An isoleucine on one of the target's helices lay beneath a cluster of hydrophobic side chains from the starting binder. The target was a noncanonical pyrimidine nucleotidase of the YjjG family from Bacteroidota, possibly a single domain of it, and the binder was a 75-residue minibinder. All structures and effects on binding described here came from computation, not experiment.

Target: MKEYKHLYFDLDRTIWDFEANSHETLVDIFYKYDLQKNIEKEDVFINTYKAHNKKLWDDYGLGKITKKELITKRFLVTLEDFDISNDSIHDMAKQMGIDYITISPTKTKLFPYSHEALSYLKERYKLYVLTNGFRQVQTTKLKNCNLEKYFTKLICSEDVGTQKPKPEIFRYALKTVNAKKSESIMIGDDLNVDIIGAKKVGLDQVYFNPHKKSHDEKPTYEIKSLIDLLEIF

Starting binder: MKTLKLSDLTPEQREKFEEQLKQFNEFYDVDLTPEEFLKFLQNMYNYGFAESIIDSGSGDPEQAAFKWFRELRAQ

Predicted complex (target, then binder):
């Protein structure tokens, strides 16, 4: 039986409730910019943004756009879909982008049992964050949620120049904390990015699947709640 | 309420503003112009988001900028 020493956690959608916190942030932005004048329902705006954001994060991961472009462009293309087109649209989109990265990490909703699980695990293992998110934004989330005390290191794809699921980020994570692969395990919510990505480099995985999504993969462990980690570790 | 312009700042206020802008741009790896940064500070203050950022206690550069901006507006 493997004896683990190093646990690598995704932050967004694994510990930090990204969907709830991002939704609240996007509602704030929707009303701050009076978008109800052009868009009947906030959820129409939010769902359109989410689709563009996903595509543009993929482009950023492939090196097709910069971080600066991503921050603004996800709002710009969303506004353009609703025929909000004027001489100030680029300025508005840039301001929305800055608003998002400063407001969103002030939101503090966590998945249930986050503190309980991390408190238990910290006494037994070294814990790390391994995230595709921006370092400064993720640092603020950790501070505002009182999570910094659990983690030895925050490892961001931004610092390496490559993202999960590419093998280089997982190898970097092992090297930077001087960890053996056989003593390490990745914990995340994204089947492709976290689970399949880690499996391809020979890392064990915990798939956090609170919504019981169907899949054909065989993760090392699969959990529905963070409290289940106490049974595994 | 009149929107503040860069020309409304004294030389001392402008120097402090530029220092905060530099710290913000470096921290977030963004490239706001002085006009864009002033617009950001003013809009966030006007819509009530500045206080939650100030109260967060994160130590991020916008916290200091919003504290300074609040003092500026009070004069």
């Amino acid at each position: 039986m493997k004896e683990y020493k190093h646990l690598y956690f995704d932050l967004d959608r694994t510990i930090w409730d990204f969907e709830a916190n991002s939704h609240e942030t996007l509602v704030d932005i929707f009303y701050k910019y009076d978008l109800q004048k052009n868009i009947e329902k906030e959820d129409v705006f939010i769902n359109t943004y989410k689709a563009h954001n996903k595509k543009l994060w993929d482009d950023y991961g492939l090196g097709k756009i910069t971080k600066k472009e991503l921050i603004t462009k996800r709002f710009l293309v969303t506004l353009e879909d609703f025929d909000i087109s004027n001489d100030s649209i680029h300025d508005m989109a840039k301001q929305m982008g800055i608003d998002y990265i400063t407001i969103s990490p002030t939101k503090t909703k966590l998945f249930p049992y986050s503190h309980e699980a991390l408190s238990y695990l910290k006494e037994r293992y070294k814990l790390y964050v391994l995230t595709n998110g921006f370092r400064q934004v993720q640092t603020t989330k950790l501070k505002n949620c009182n999570l910094e005390k659990y983690f030895t290191k925050l490892i961001c794809s931004e610092d390496v120049g490559t993202q999960k699921p590419k093998p280089e980020i997982f190898r970097y994570a092992l090297k930077t904390v001087n960890a053996k692969k056989s003593e390490s395990i990745m914990i995340g919510d994204d089947l492709n990015v976290d689970i399949i990505g880690a499996k391809k480099v020979g890392l064990d995985q915990v798939y956090f699947n609170p919504h019981k999504k169907s899949h054909d993969e065989k993760p090392t462990y699969e959990i529905k709640s963070l409290i289940d980690l106490l049974e595994i570790f | 309420m009149k929107t503040l312009k860069l020309s409304d700042l004294t030389p001392e206020q402008r120097e402090k503003f530029e220092e905060q802008l530099k710290q913000f741009n470096e921290f977030y790896d963004v490239d706001l112009t002085p006009e864009e940064f002033l617009k950001f500070l003013q809009n966030m203050y006007n819509y009530g988001f500045a206080e939650s950022i100030i109260d967060s206690g994160s130590g991020d550069p916008e916290q200091a900028a919003f504290k300074w901006f609040r003092e500026l507006r009070a004069q």

That isoleucine, Ile98, shared its helix with the target's Lys94, Gln95, Thr102 and Ile103. Each step altered the current lead, the best design up to that point.

## Step 1: Phe40→Ile

Phe40→Ile sharply reduced predicted binding. In the binder's second helix, Phe40 had rested against the target's Ile98 and Thr102 and made a backbone hydrogen bond with Gln95. The variant could not be placed reliably, perhaps because a smaller, branched side chain could not cover the same surface.

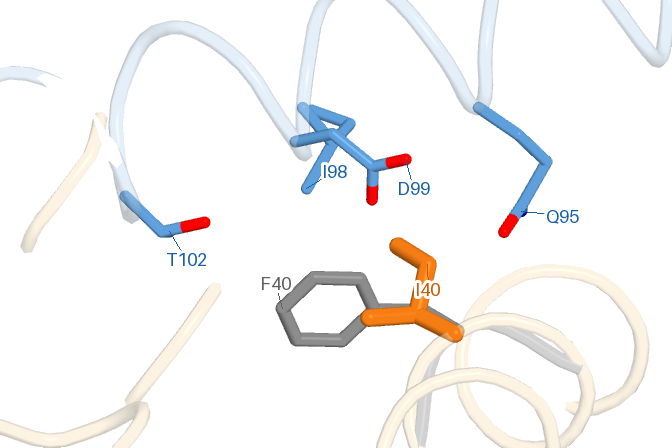
Phe40→Ile laid onto the earlier pose near target Gln95, Ile98 and Thr102, with the old side chain gray, the new one orange and target residues blue. Each close-up shows one of several predicted models, with close polar atoms joined by dashes; some don't hold up in repeat predictions, and the text doesn't count them.

## Step 2: Glu36→Ala

With Glu36→Ala, the binder was predicted to underperform the current lead by a wide margin. Also in the second helix, Glu36 had formed a salt bridge with the target's Lys94 and a backbone hydrogen bond with Gln95. Alanine left the binding position uncertain, suggesting that the salt bridge outweighed any repulsion from the target's nearby Asp91.

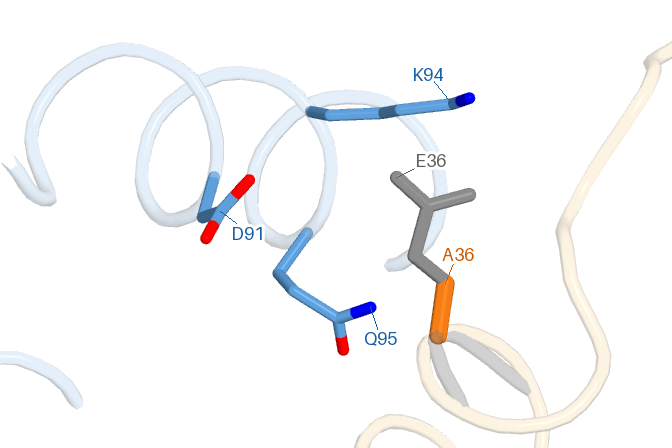
Glu36→Ala laid onto the earlier pose near target Asp91, Lys94 and Gln95.

## Step 3: Tyr28→Glu

Incorporating Tyr28→Glu cut expected affinity steeply. From the binder's first helix, the tyrosine had lain against the target's Ile101, Thr102 and Gln136. No dependable arrangement emerged with glutamate, whose charge probably suited this partly nonpolar patch poorly.

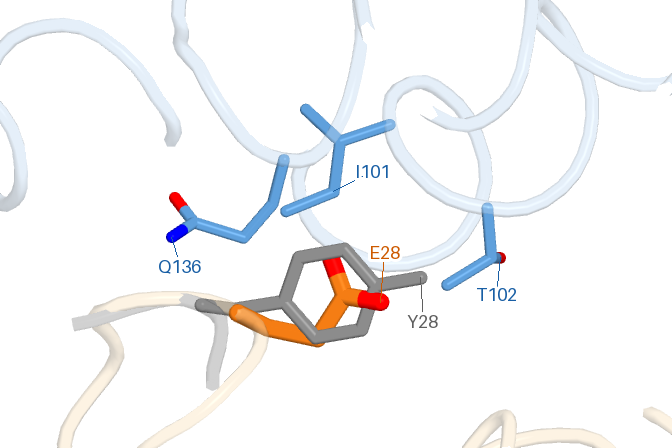
Tyr28→Glu laid onto the earlier pose near target Ile101, Thr102 and Gln136.

## Step 4: Glu36→Thr, Tyr47→Gln, Glu62→Thr

Modelled affinity after Glu36→Thr, Tyr47→Gln and Glu62→Thr was much lower. The binder's Tyr47, in the second helix, had leaned on the target's Lys32, while Glu62, in the fourth, had only grazed Thr102. The complex was again poorly defined. Removing the charge that paired with the target's Lys94 was a plausible cause, though not isolated here.

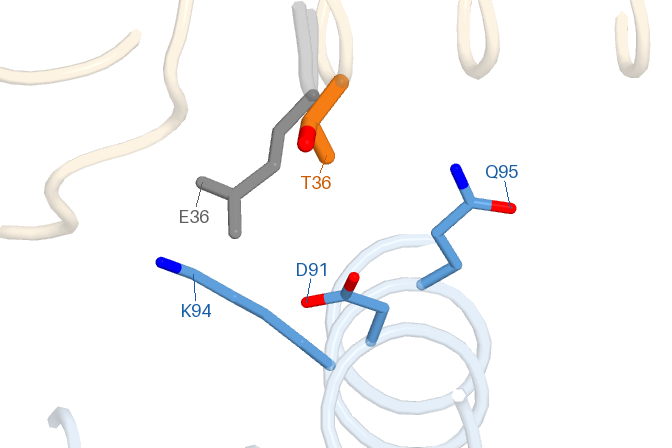
Glu36→Thr near target Asp91, Lys94 and Gln95.

## Step 5: Asp60→Thr

Asp60→Thr appeared highly beneficial to predicted binding, and the variant became the current lead. This binder loop position exchanged a hydrogen bond with the target's Thr140 for packing against it. Threonine offers a methyl group and may have been easier to shield from water than a charged aspartate. Elsewhere, the binder's Asp29 lost its packing against the target's Lys67.

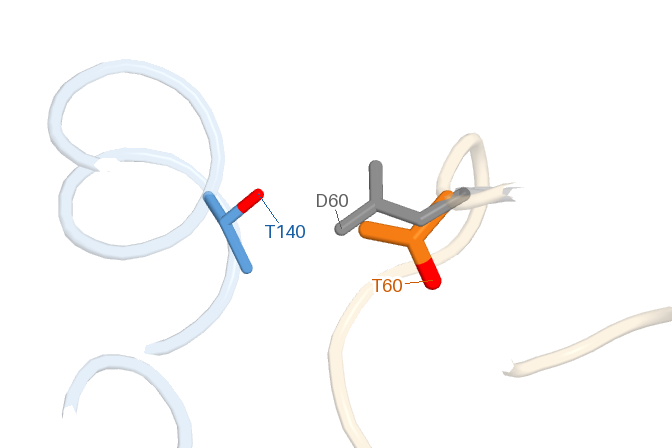
Asp60→Thr beside target Thr140.

## Step 6: Met44→Lys

Here Met44→Lys greatly lowered computed binding. The methionine, in the binder's second helix, had covered the target's Ile103, whereas lysine merely brushed the target's Lys32. The binder's Phe40 also came away from target Thr102, and Phe49 from target Asp28 and Lys32. A charge in this hydrophobic spot seemed to unsettle its neighbours.

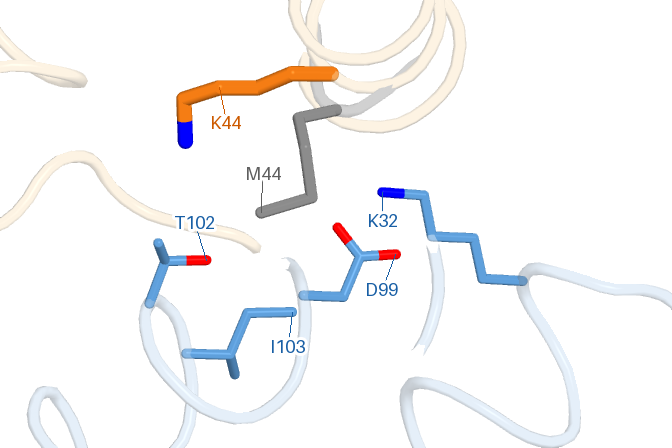
Met44→Lys near target Lys32, Asp99, Thr102 and Ile103.

## Step 7: Tyr28→Lys, Glu36→Gln, Gly57→Arg

Together, Tyr28→Lys, Glu36→Gln and Gly57→Arg weakened predicted binding severely. The binder's Lys28 kept the target's Ile101 and hydrogen-bonded to Gln136, but let go of Thr102. Its Gln36 replaced the salt bridge with hydrogen bonds to the target's Asp91 and Lys94, and Arg57, in a loop, only skimmed target Lys143 and Asn144. Other contacts faded, including that of binder Thr60 with target Thr140. The new hydrogen bonds apparently could not compensate, though no single change could be blamed.

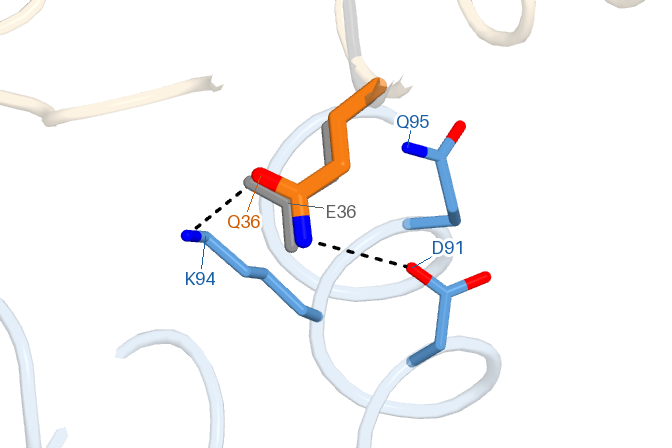
Glu36→Gln near target Asp91, Lys94 and Gln95.

## Step 8: Ser7→Glu

With Ser7→Glu, the binder was predicted to perform like the current lead, and the change was not kept. Neither side chain at this loop position touched the target consistently, so the added charge presumably had little to act on.

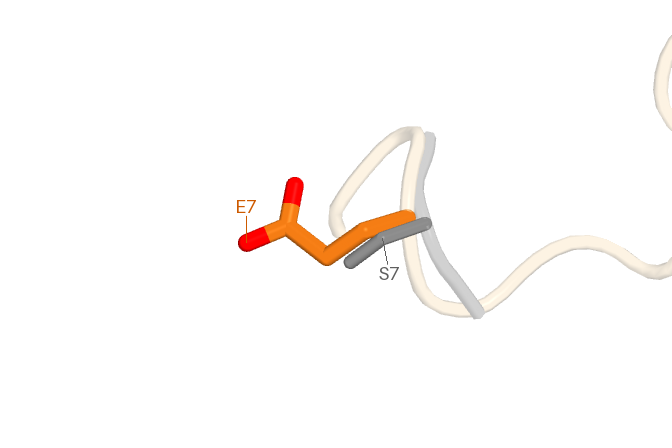
Ser7→Glu, with no target residue close enough to be drawn.

## Step 9: Phe40→Leu

Incorporating Phe40→Leu reduced expected affinity drastically. Like isoleucine, leucine gave no trustworthy placement. Hydrophobicity alone therefore seemed insufficient over the target's Ile98 and Thr102, where the ring's size and flat shape probably mattered.

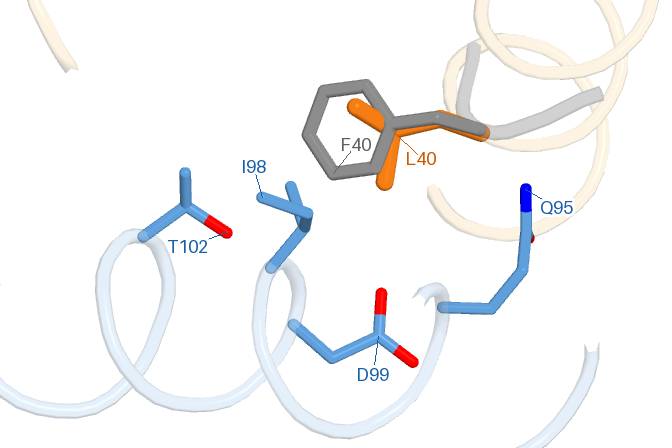
Phe40→Leu near target Gln95, Ile98, Asp99 and Thr102.

## Step 10: Ser58→Asn

Modelled affinity after Ser58→Asn was essentially unchanged, and serine stayed. A backbone hydrogen bond between this binder loop position and the target's Lys143 gave way to glancing contact with Lys143 and Asn144. That bond apparently contributed little.

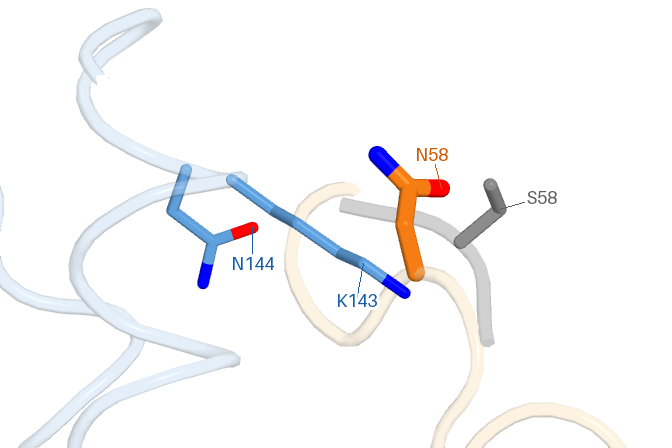
Ser58→Asn near target Lys143 and Asn144.

## Step 11: Phe49→Leu, Ser52→Gln, Gly57→Lys

Phe49→Leu, Ser52→Gln and Gly57→Lys appeared jointly beneficial to predicted binding, and all were carried forward. In the binder's third helix, Leu49 kept the target's Asp28 but gave up Lys32 and Ile103, while the longer Gln52 reached target Thr106 and Lys107 with hydrogen bonds. The binder's Lys57 gained a backbone hydrogen bond with the target's Asn144.

New binder contacts also ran from Tyr28 to target Lys67, Ile53 to target Thr102 and Ser58 to target Thr140. The binder may have settled more closely overall, but the credit could not be divided.

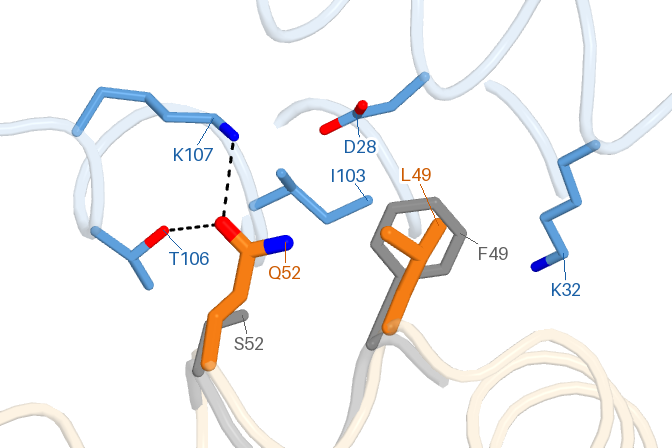
Phe49→Leu and Ser52→Gln near target Asp28, Lys32, Ile103, Thr106 and Lys107.

## Step 12: Leu32→Phe, Lys57→Ile, Ser58→Glu

Here Leu32→Phe, Lys57→Ile and Ser58→Glu lowered computed binding substantially. The binder's Phe32, in a loop, still met the target's Lys94 and Ile98, and Ile57 added packing against target Lys143 and Asn144. However, binder Glu58 lost serine's contacts with target Thr140 and Asn144, and the backbone hydrogen bonds at binder Tyr28 and Phe40 disappeared. Added bulk may have displaced the binder, though the responsible change was unclear.

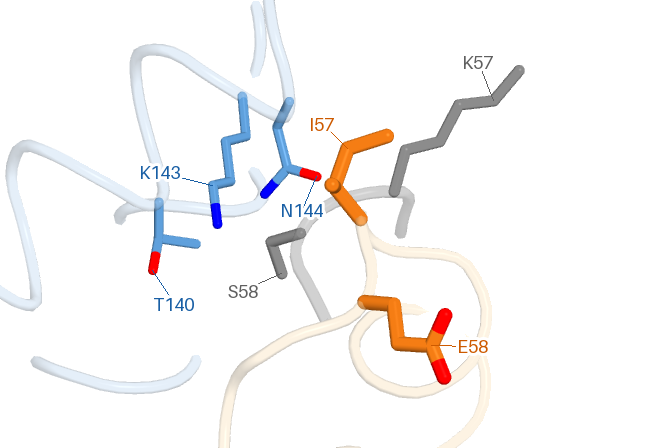
Lys57→Ile and Ser58→Glu near target Thr140, Lys143 and Asn144.

## Step 13: Tyr45→Phe, Lys57→Gly, Glu62→Leu

The combination of Tyr45→Phe, Lys57→Gly and Glu62→Leu markedly reduced predicted binding. Binder position 45, in the second helix, had no lasting target contact either way, and Leu62 lay against the target's Thr102 as glutamate had. Binder Gly57 lost the hydrogen bond with target Asn144, while the Tyr28 and Ser58 contacts gained in step 11 vanished. Glycine may have loosened the loop, but the other changes could have contributed.

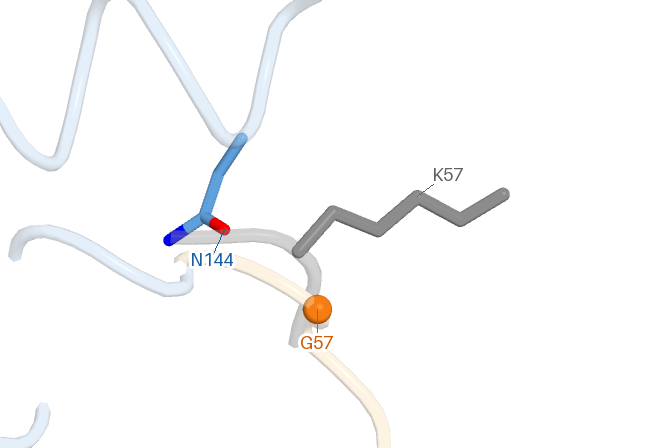
Lys57→Gly beside target Asn144.

## Step 14: Asp29→Glu

With Asp29→Glu, the binder was predicted to match the current lead, which was retained. The longer loop side chain formed a salt bridge with the target's Lys67, and binder Asp31 gained one with target Lys68. These gains may have been offset by the glutamate's approach to the target's like-charged Glu158 and the loss of the hydrogen bond between binder Tyr28 and target Lys67.

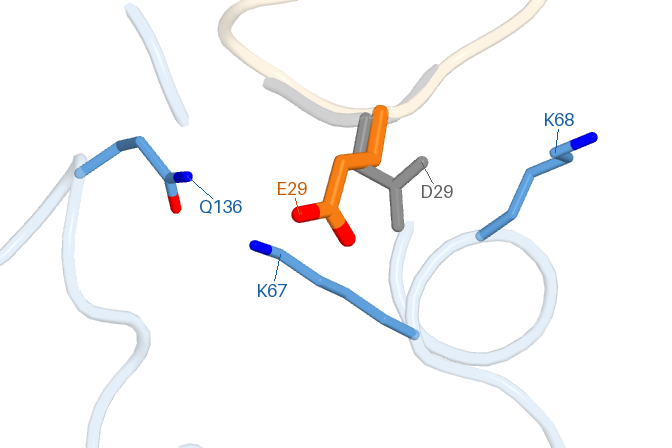
Asp29→Glu near target Lys67, Lys68 and Gln136.

## Step 15: Tyr47→Gln

Incorporating Tyr47→Gln alone left expected affinity about the same, and it was not adopted. Glutamine kept contact with the target's Lys32 but not its Tyr31, and binder Ser58 gained packing against target Lys143. The ring seemed dispensable, making this change an unlikely cause of the drop in step 4.

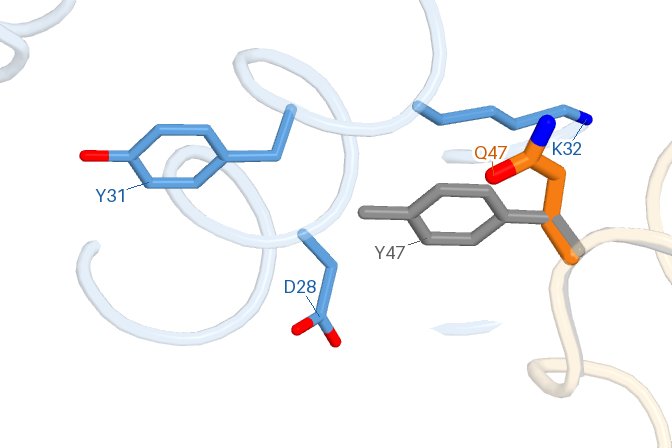
Tyr47→Gln near target Asp28, Tyr31 and Lys32.

## Step 16: Tyr47→Ser

Modelled affinity after Tyr47→Ser improved, giving a new lead. Serine also kept the target's Lys32 and released Tyr31. The binder's Leu49 now reached the target's Ile103, although binder Gln52 lost its hydrogen bond with target Thr106. Since glutamine had brought no gain, serine's small size may have allowed the closer hydrophobic fit.

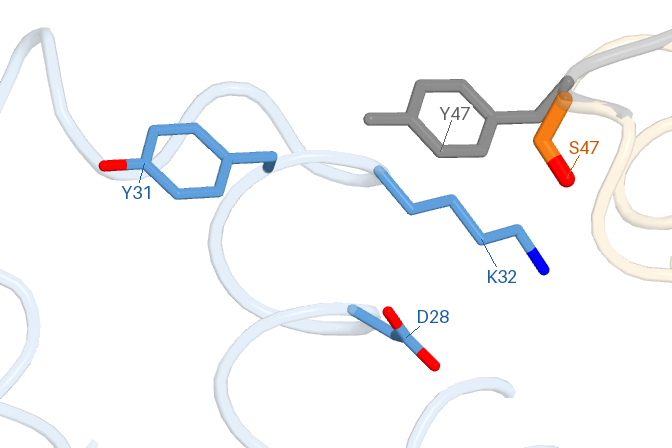
Tyr47→Ser near target Asp28, Tyr31 and Lys32.

## Step 17: Val30→Glu, Lys39→Leu, Lys57→Tyr

Val30→Glu, Lys39→Leu and Lys57→Tyr appeared detrimental to predicted binding. Each binder position kept its target partner: Ile98 for loop residue 30, Gln95 for second-helix residue 39 and Asn144 for residue 57. Binder Asp31 also gained a salt bridge with target Lys68. The contacts did not explain the decline, though a charge against the target's Ile98 was one possible cost.

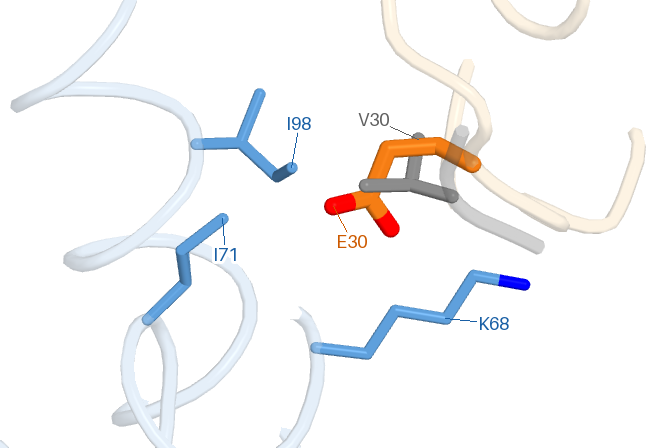
Val30→Glu near target Lys68, Ile71 and Ile98.

## What the predictions favored

The best design came from step 16 and carried Tyr47→Ser, Phe49→Leu, Ser52→Gln, Gly57→Lys and Asp60→Thr. Its interface was modelled with confidence, and its predicted binding was far better than that of the starting binder.

Final binder: MKTLKLSDLTPEQREKFEEQLKQFNEFYDVDLTPEEFLKFLQNMYNSGLAEQIIDSKSGTPEQAAFKWFRELRAQ

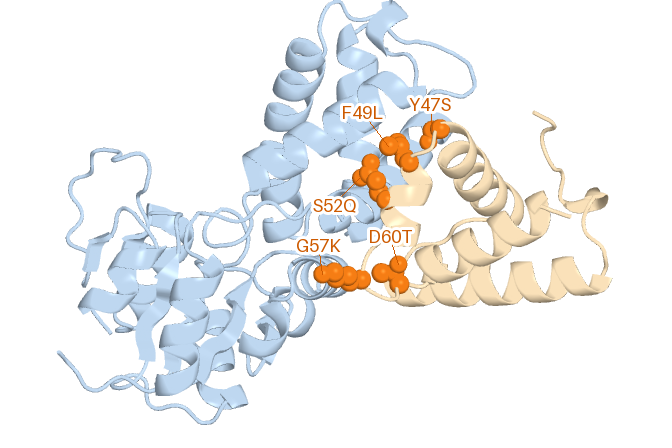
The final complex, with the target pale blue, the binder pale orange and side chains that differ from the start as orange spheres.

The predictions favored hydrophobic cover along the target's helix from Ile98 to Ile103. The binder's Phe40, Tyr28 and Met44 each proved sensitive to replacement there, and Phe24, Val30 and Leu32 completed the cluster around target Ile98. Beside it, they favored binder Glu36 paired with target Lys94.

Toward the edges, they favored threonine at binder position 60 against target Thr140 and a small serine at 47 beside target Lys32. Binder Leu49, Gln52 and Lys57 were supported only as a set, meeting the target's Ile103, Lys107 and Asn144 respectively.

The changes to avoid, by these predictions, were leucine or isoleucine at binder position 40, a charge at 28 or 44, and loss of the acid at 36. Extra salt bridges near the target's Lys67 and Lys68 brought no net predicted gain.